A lone arginine shares a loop with a cluster of prolines and a phenylalanine on the surface of cytochrome c6 from an unclassified Moorena. That loop, a second loop and a short helical stretch form the site for the nanobody we follow here. Nothing has been measured: the structures are predictions, and every statement about binding is inferred from them.

The target sequence: MDPAALAKSAQVFAGNCASCHAGGKNLINAQKTLKKDALEKYGMYSKDKIVYQITNGKPPMPAFKGRLKPDVITALADYVLYQADNGWQ

The starting nanobody: QVQLVESGGGLVQAGGSLRLSCAASGYTSSVFLVGWFRQAPGKEREGVAAMTVSDGYILYADSVKGRFTISRDKGKNTVYLQMDSLKPEDTATYYCAALAFTPDGRVKKHWGQGTQVTVSS

The two are predicted to dock like this:
């Protein structure tokens, strides 16, 4: 993931996701984190599945369709996978 | 801005019950999720129960399932936590939380000040 795309995605993540997902955690459902092992365990280690869930939501997570553009959602999915592969440093 | 005030905490014997209330005020129309969290001394704050505002989907922590019930009074802008069969390990400060979309489209969380629940053996 190139440095400019990473920096932009981090800002979008901070504004839209980090209230629940800071550091790859999950405030609301503590076991379903964004860490690589949790993504694999729950069948979410997939760009297409992450894009789908950001777009449509999954209670208690809200949908972001209509709030974020599709290319921004795709970049967030790449960001989540990048961070999961790097341990959310 | 959303303001949250908890009440209903206190001292109770094990096996007893308490009902917590969370009164919400301010700009509450953009709140999409409400919930209860707790924090015991020396531990991290943990989720207890959550409810989505739009469809009423409810999630409980495994440690409280079957004993705690979250509910909402639509007319009073109030969220409740009914706590039954209380155990000493339920002792904590209980916090109400709300998640809202800001006017510029971001997501912000709001906390109340907390109410103490103490369960004696």

Residues are numbered sequentially along each chain, without an antibody numbering scheme. At the start, the nanobody's CDR1 and CDR2 loops lie against the target's I28, N29, P59, P60 and P62, while CDR3 runs from the helix at G15 to C20 across to F64 and R67. Mutations are always in the nanobody, and each variant is compared with the parent, the best design so far.

Problem: What happens when CDR3 takes on G105D/K109A?

Solution: The predicted effect is positive, and this variant becomes the parent. G105 only grazed the target's N16, whereas D105 rests against the target's R67 and forms a salt bridge with it. A109 gives up the lysine's hydrogen bond to the backbone of target S19. Elsewhere, the nanobody's D62 gains a hydrogen bond to target Q31, while its L99 slips away from target C20 and I28. The new charge pair is a plausible source of the gain, though the mutations are not tested separately.

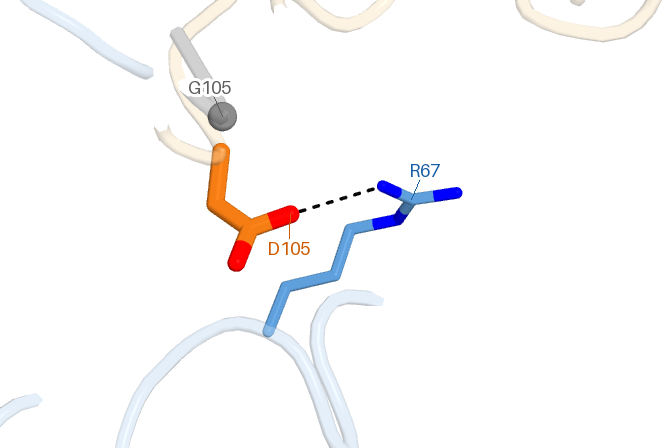
G105D beside the target's R67, with the old side chain in gray, the new one in orange and the target in blue. Dashes in these pictures mark polar contacts in a single prediction; the text follows the consensus of the predictions, so the two can differ.

Problem: How does Y57F/D105E, a pair of conservative swaps, compare?

Solution: Its predicted effect is negative. In CDR2, F57 meets the target's P59 just as the tyrosine did, and E105 keeps the salt bridge to target R67. The contacts don't explain the decline, which could come from the missing hydroxyl or the longer, more flexible acid.

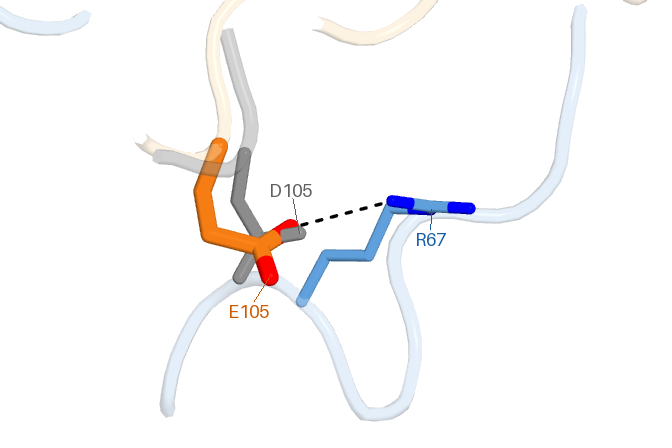
D105E with the target's R67.

Problem: What does F101W do in CDR3?

Solution: It has a positive predicted effect and is carried forward. Tryptophan touches the same target residues as phenylalanine: P62, F64 and R67. Its larger ring system probably covers them more fully, and aromatic faces are good partners for both proline rings and arginine's flat, charged tip. With only one mutation, the credit is clear.

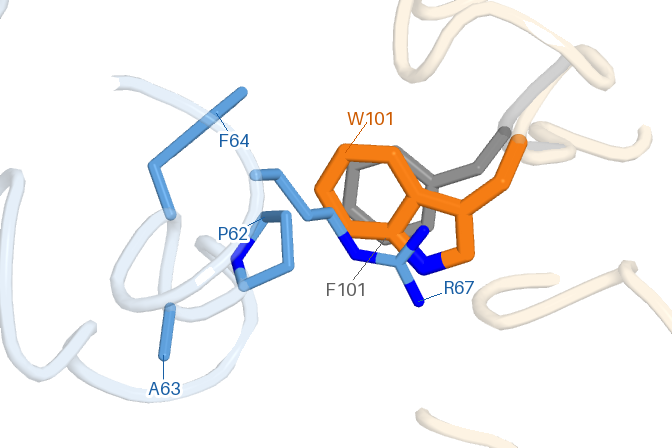
F101W among the target's P62, A63, F64 and R67.

Problem: What comes of L33M/Y57L, in CDR1 and CDR2?

Solution: The predicted effect is strongly negative. In the parent, L33 lies against the target's P60 and Y57 against its P59. The variant cannot be placed reliably on the target, so there are no new contacts to read. Losing an aromatic ring beside a proline may matter, but this pair cannot tell us which mutation is responsible.

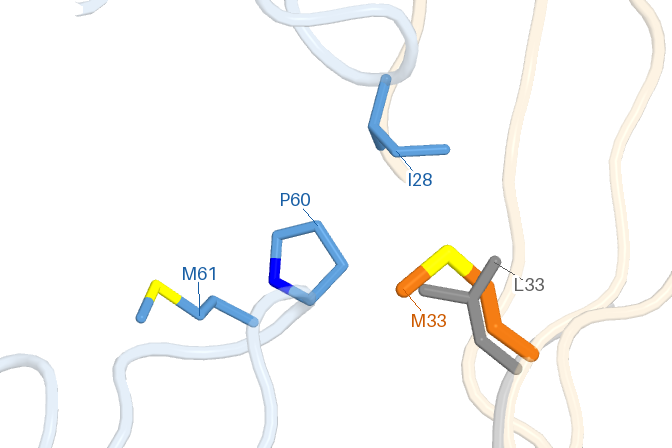
L33M near the target's I28, P60 and M61.

Problem: How do the CDR3 mutations D105I/K108R fare?

Solution: Here the predicted effect is sharply negative. In the current parent, D105 has both its salt bridge to target R67 and a backbone hydrogen bond to target N16. Isoleucine still leans on the arginine but makes neither polar interaction. Position 108 just brushes target S19 as either lysine or arginine, so the change at 105 is the likelier cause.

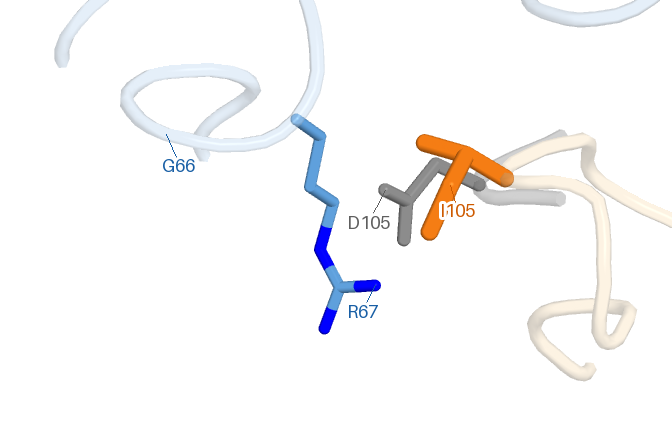
D105I next to the target's G66 and R67.

Problem: What if CDR3 carries W101D/R106V?

Solution: The variant shows a large negative predicted effect. W101 covered the target's P62, F64 and R67, and R106 lay over its G15; now no trustworthy binding position emerges. Aspartate could in principle pair with an arginine, but it is a small, charged replacement for a ring on a mostly nonpolar patch. That is a reasonable suspect, with R106V's share unknown.

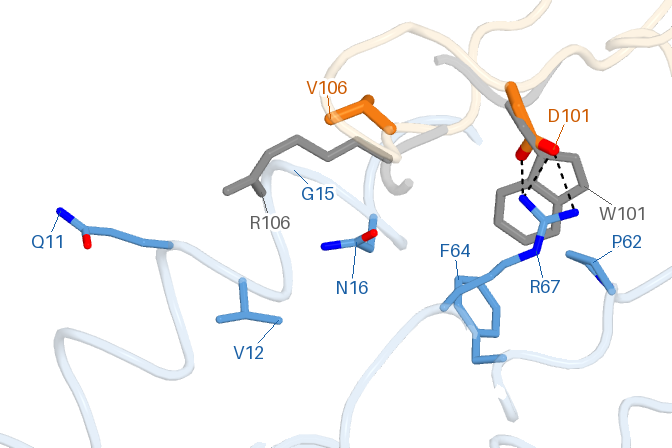
W101D/R106V, with target residues including G15, N16, P62, F64 and R67.

Problem: Where does T52R/D105K leave the design?

Solution: Well behind the parent, with a strongly negative predicted effect. K105 loses the aspartate's salt bridge and backbone hydrogen bond, and it puts a positive charge near target R67, which it now hardly reaches. In CDR2, the long R52 contacts target P59 where threonine contacted P60. The hydrogen bond from the nanobody's D62 to target Q31 also disappears. Charge repulsion and a disturbed CDR2 fit could both contribute.

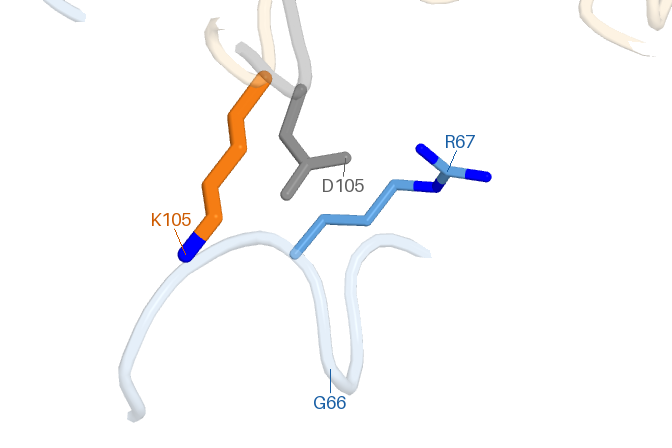
D105K by the target's G66 and R67.

Problem: What is the result of F32V in CDR1 together with A109L in CDR3?

Solution: The predicted effect is heavily negative. F32 sat against the target's P62, which the shorter valine scarcely reaches. L109 makes only glancing contact with target S19 and L27, little more than alanine did. Although the nanobody's L99 picks up target P62, backbone hydrogen bonds are lost from its G47, D105 and V107 to the target's L27, N16 and G15, respectively. This suggests that the whole nanobody sits differently.

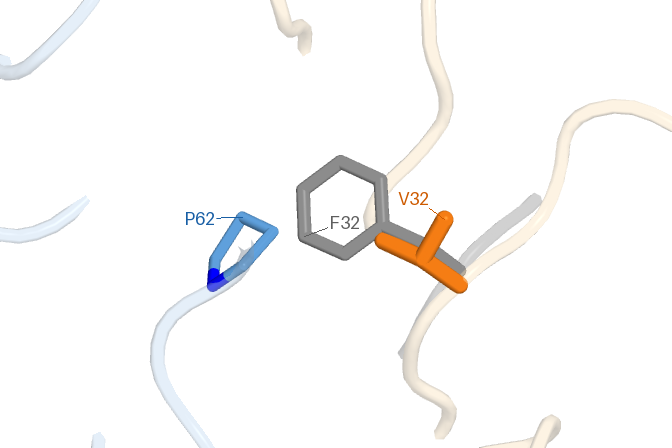
F32V facing the target's P62.

Problem: What does L59S change in CDR2?

Solution: The predicted effect is neutral, and the parent stays. Leucine nestles against the target's I28, N29 and P60, while serine only skims I28 and P60. Since so much contact can go with no clear cost, this side chain seems to contribute little.

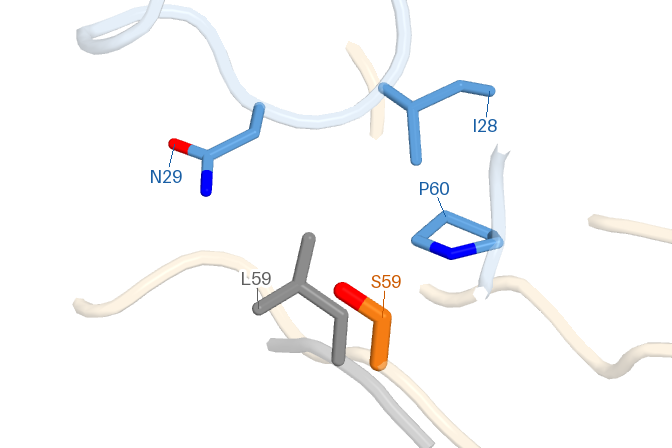
L59S with the target's I28, N29 and P60.

Problem: And what about T52S/L59I in the same loop?

Solution: Again the predicted effect is negligible, so neither mutation is kept. Serine lacks threonine's methyl group and nearly loses touch with target P60. I59 keeps target N29 and P60 but lets go of I28. This part of CDR2 appears to tolerate modest changes in size and shape.

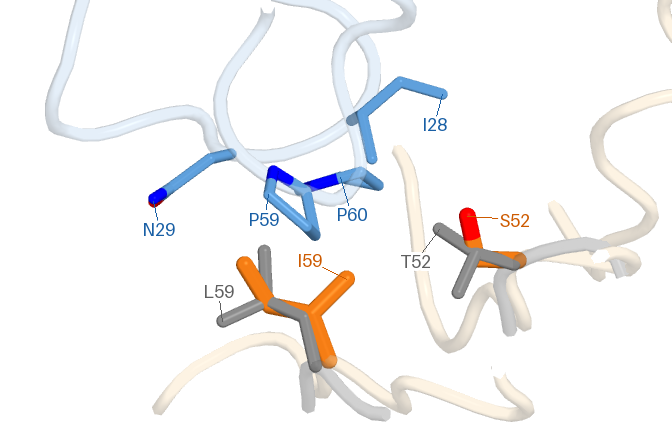
T52S/L59I alongside the target's I28, N29, P59 and P60.

Problem: How does the design respond to F32W/A109L?

Solution: With a negative predicted effect. W32 preserves the contact with target P62, and L109 again only grazes target S19 and L27. The nanobody's L99 gains target C20 and I28, but its L59 leaves target P60, and the backbone hydrogen bonds from G47 to target L27 and D105 to target N16 are lost. Those bonds also vanished with F32V/A109L, which casts suspicion on the shared leucine. The milder decline here suggests that a ring suits position 32 better than valine does.

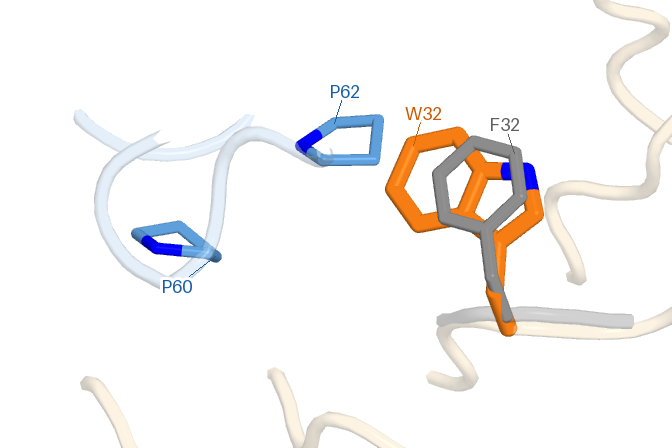
F32W near the target's P60 and P62.

Problem: What follows from D105Y/R106M?

Solution: A large negative predicted effect. M106 lies over target G15, as arginine did. Y105 rests on target R67, but without the salt bridge or the backbone hydrogen bond to target N16. As with isoleucine, simply touching the arginine seems a poor substitute for the aspartate's polar interactions, although R106M may add to the loss.

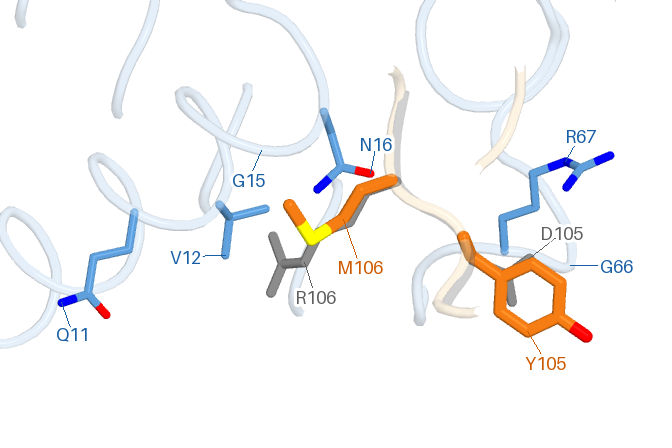
D105Y/R106M, with target residues including G15, N16, G66 and R67.

Problem: What does D105Q do on its own?

Solution: Its predicted effect is negative. Glutamine stays against target R67 and hydrogen bonds to it, but the salt bridge and the backbone bond to target N16 are gone. This single mutation shows that aspartate is preferred in this parent, probably for its charge, its shorter reach or both.

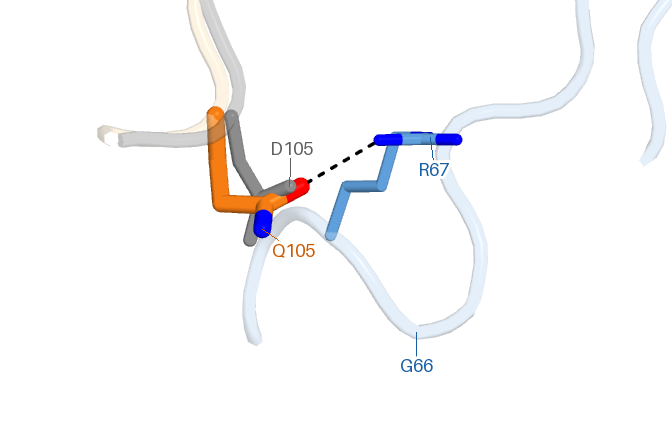
D105Q beside the target's G66 and R67.

Problem: How does S30G/L99F, spanning CDR1 and CDR3, turn out?

Solution: The predicted effect is positive, giving us a new parent. L99 was only just in reach of target C20, whereas F99 settles against the target's S19, C20 and I28. The larger ring seems to fill space between the helix and the neighboring loop. Position 30 has no stable target contact before or after, so F99 is the likelier contributor, though glycine could act through the shape of CDR1.

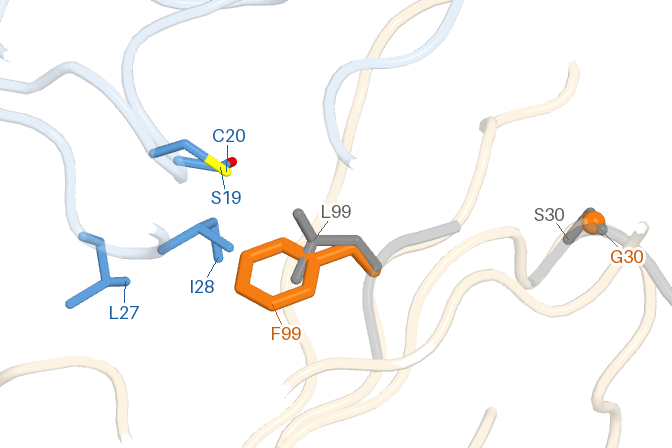
S30G/L99F, with the target's S19, C20, L27 and I28.

Problem: What happens with R106P?

Solution: This mutation has a negative predicted effect. Proline keeps the contact with target G15, but the adjacent D105 loses its backbone hydrogen bond to target N16. Proline restricts backbone angles, so it may pull this stretch of CDR3 out of its preferred shape.

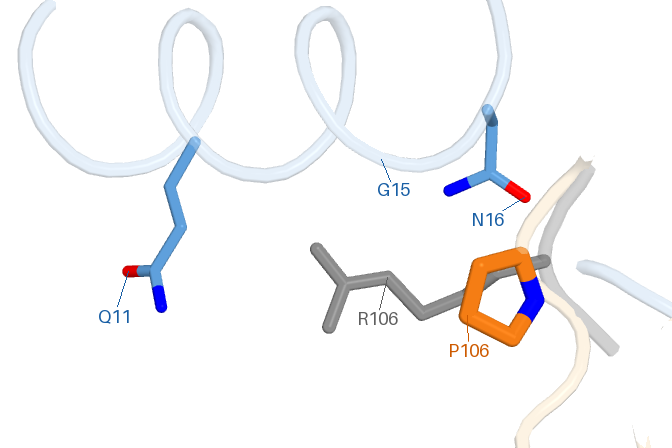
R106P by the target's Q11, G15 and N16.

Problem: What does R106F/V107R do along the target's helix?

Solution: The predicted effect is strongly negative. F106 still covers target G15. R107 keeps valine's backbone pairing with G15 and its contacts with target N16 and F64, and it trades a hydrogen bond to target S19 for bonds to the backbone of N16 and C17. The nanobody's F99 gains target L27, but D105 loses its backbone bond to N16 and its close packing with target R67. A long, charged side chain in valine's snug spot may displace the loop, though neither mutation is isolated.

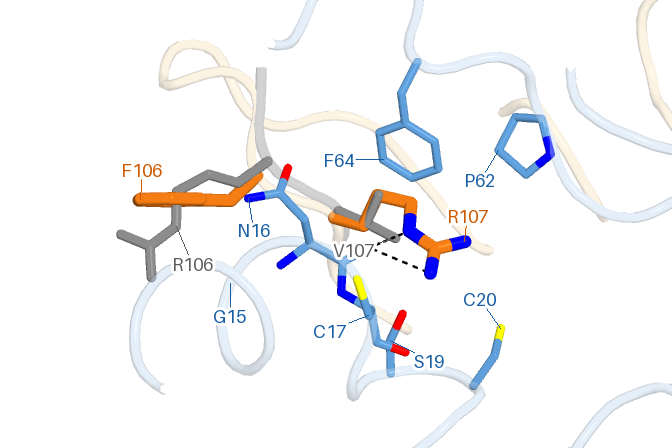
R106F/V107R, with target residues including G15, N16, C17, S19 and F64.

Problem: How does L33M/D105Q compare with the current parent?

Solution: The predicted effect is about neutral, and the parent is retained. M33 touches target I28 and P60, as leucine does. Q105 again replaces the salt bridge to target R67 with a hydrogen bond and loses the backbone bond to target N16. That mutation was costly earlier, so either methionine compensates or the parent with G30 and F99 depends less on the aspartate.

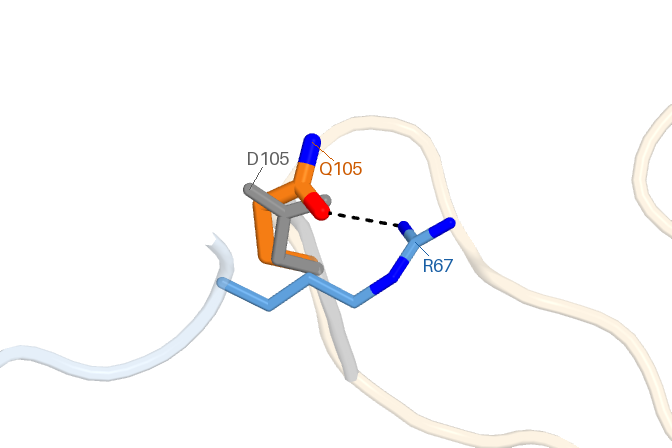
D105Q with the target's R67.

Problem: What if W101F/D105G restores the starting residues at these positions?

Solution: There is essentially no predicted effect, and the parent stands. F101 keeps the contacts with target P62, F64 and R67. G105 gives up R67 altogether and only brushes target N16, while the nanobody's F99 gains target L27. Given the earlier results, this is surprising. F99 may now carry more of the interface, but the contacts don't settle the matter.

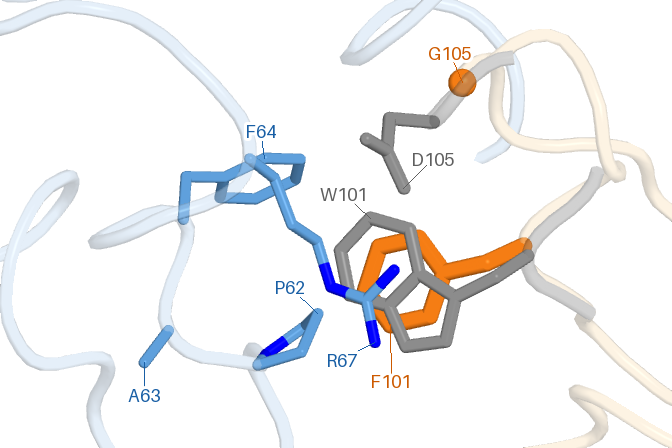
W101F/D105G near the target's P62, A63, F64 and R67.

Problem: What does L33M do alone?

Solution: Its predicted effect is neutral, so it is not adopted. Methionine takes over leucine's contacts with target I28 and P60, while the nanobody's L59 loses target I28. This tolerance points to Y57L as the likelier problem in L33M/Y57L, although the parent has changed since then. It also makes methionine a less likely explanation for the neutral L33M/D105Q result.

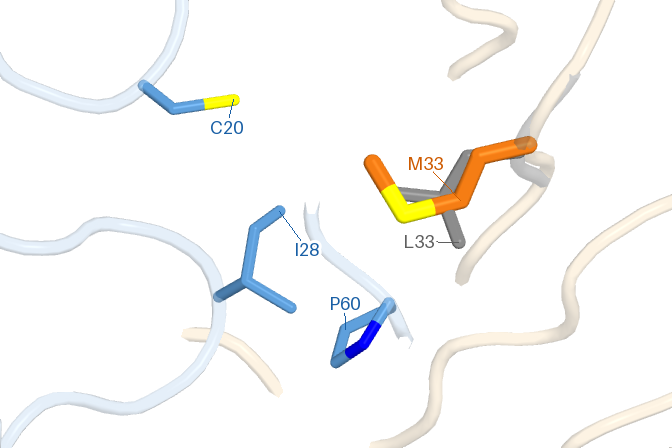
L33M among the target's C20, I28 and P60.

The best design overall carries S30G/L99F/F101W/G105D/K109A. Its predicted effect relative to the start is strongly positive, and its interface is modelled with confidence.

The final nanobody: QVQLVESGGGLVQAGGSLRLSCAASGYTSGVFLVGWFRQAPGKEREGVAAMTVSDGYILYADSVKGRFTISRDKGKNTVYLQMDSLKPEDTATYYCAAFAWTPDDRVKAHWGQGTQVTVSS

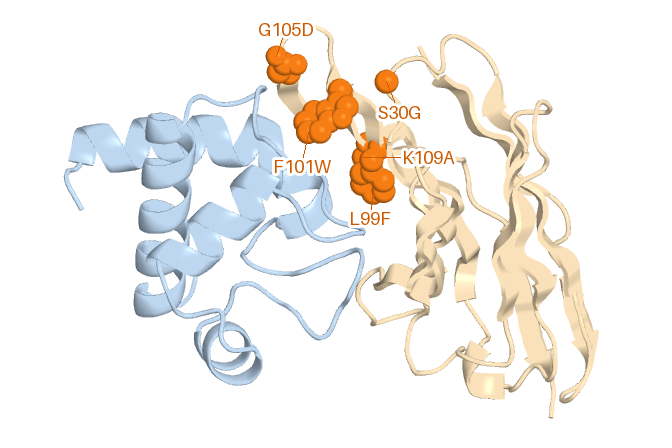
The final complex, with the target in pale blue, the nanobody in pale orange and the side chains that differ from the start as orange spheres.

So what does this target want from a binder? The predictions favor aromatic rings on its nonpolar patches: F99 against target S19, C20 and I28, and W101 over target P62, F64 and R67, where phenylalanine can also serve. They support keeping the nanobody's F32 and Y57 on target P62 and P59, although that evidence comes from paired mutations. Aspartate is the favored residue at 105, opposite target R67, but its advantage fades once G30 and F99 are present.

The modelled interface also relies on backbone hydrogen bonds, from D105 and V107 to the target's helix and from framework G47 to target L27. Other framework residues round it out, with F37 and W111 against target L27 and E44 in a salt bridge with target K25. Nanobody positions 33, 52 and 59 accept modest substitutions.

The predictions disfavor proline at 106 and, with the caution due to paired mutations, a charge in place of the ring at 101, a positive or bulky nonpolar residue at 105, arginine at 52 or 107, and leucine at 109. They favor a compact valine at 107 and a small alanine at 109, which appear to leave CDR3 room to lie close along the helix.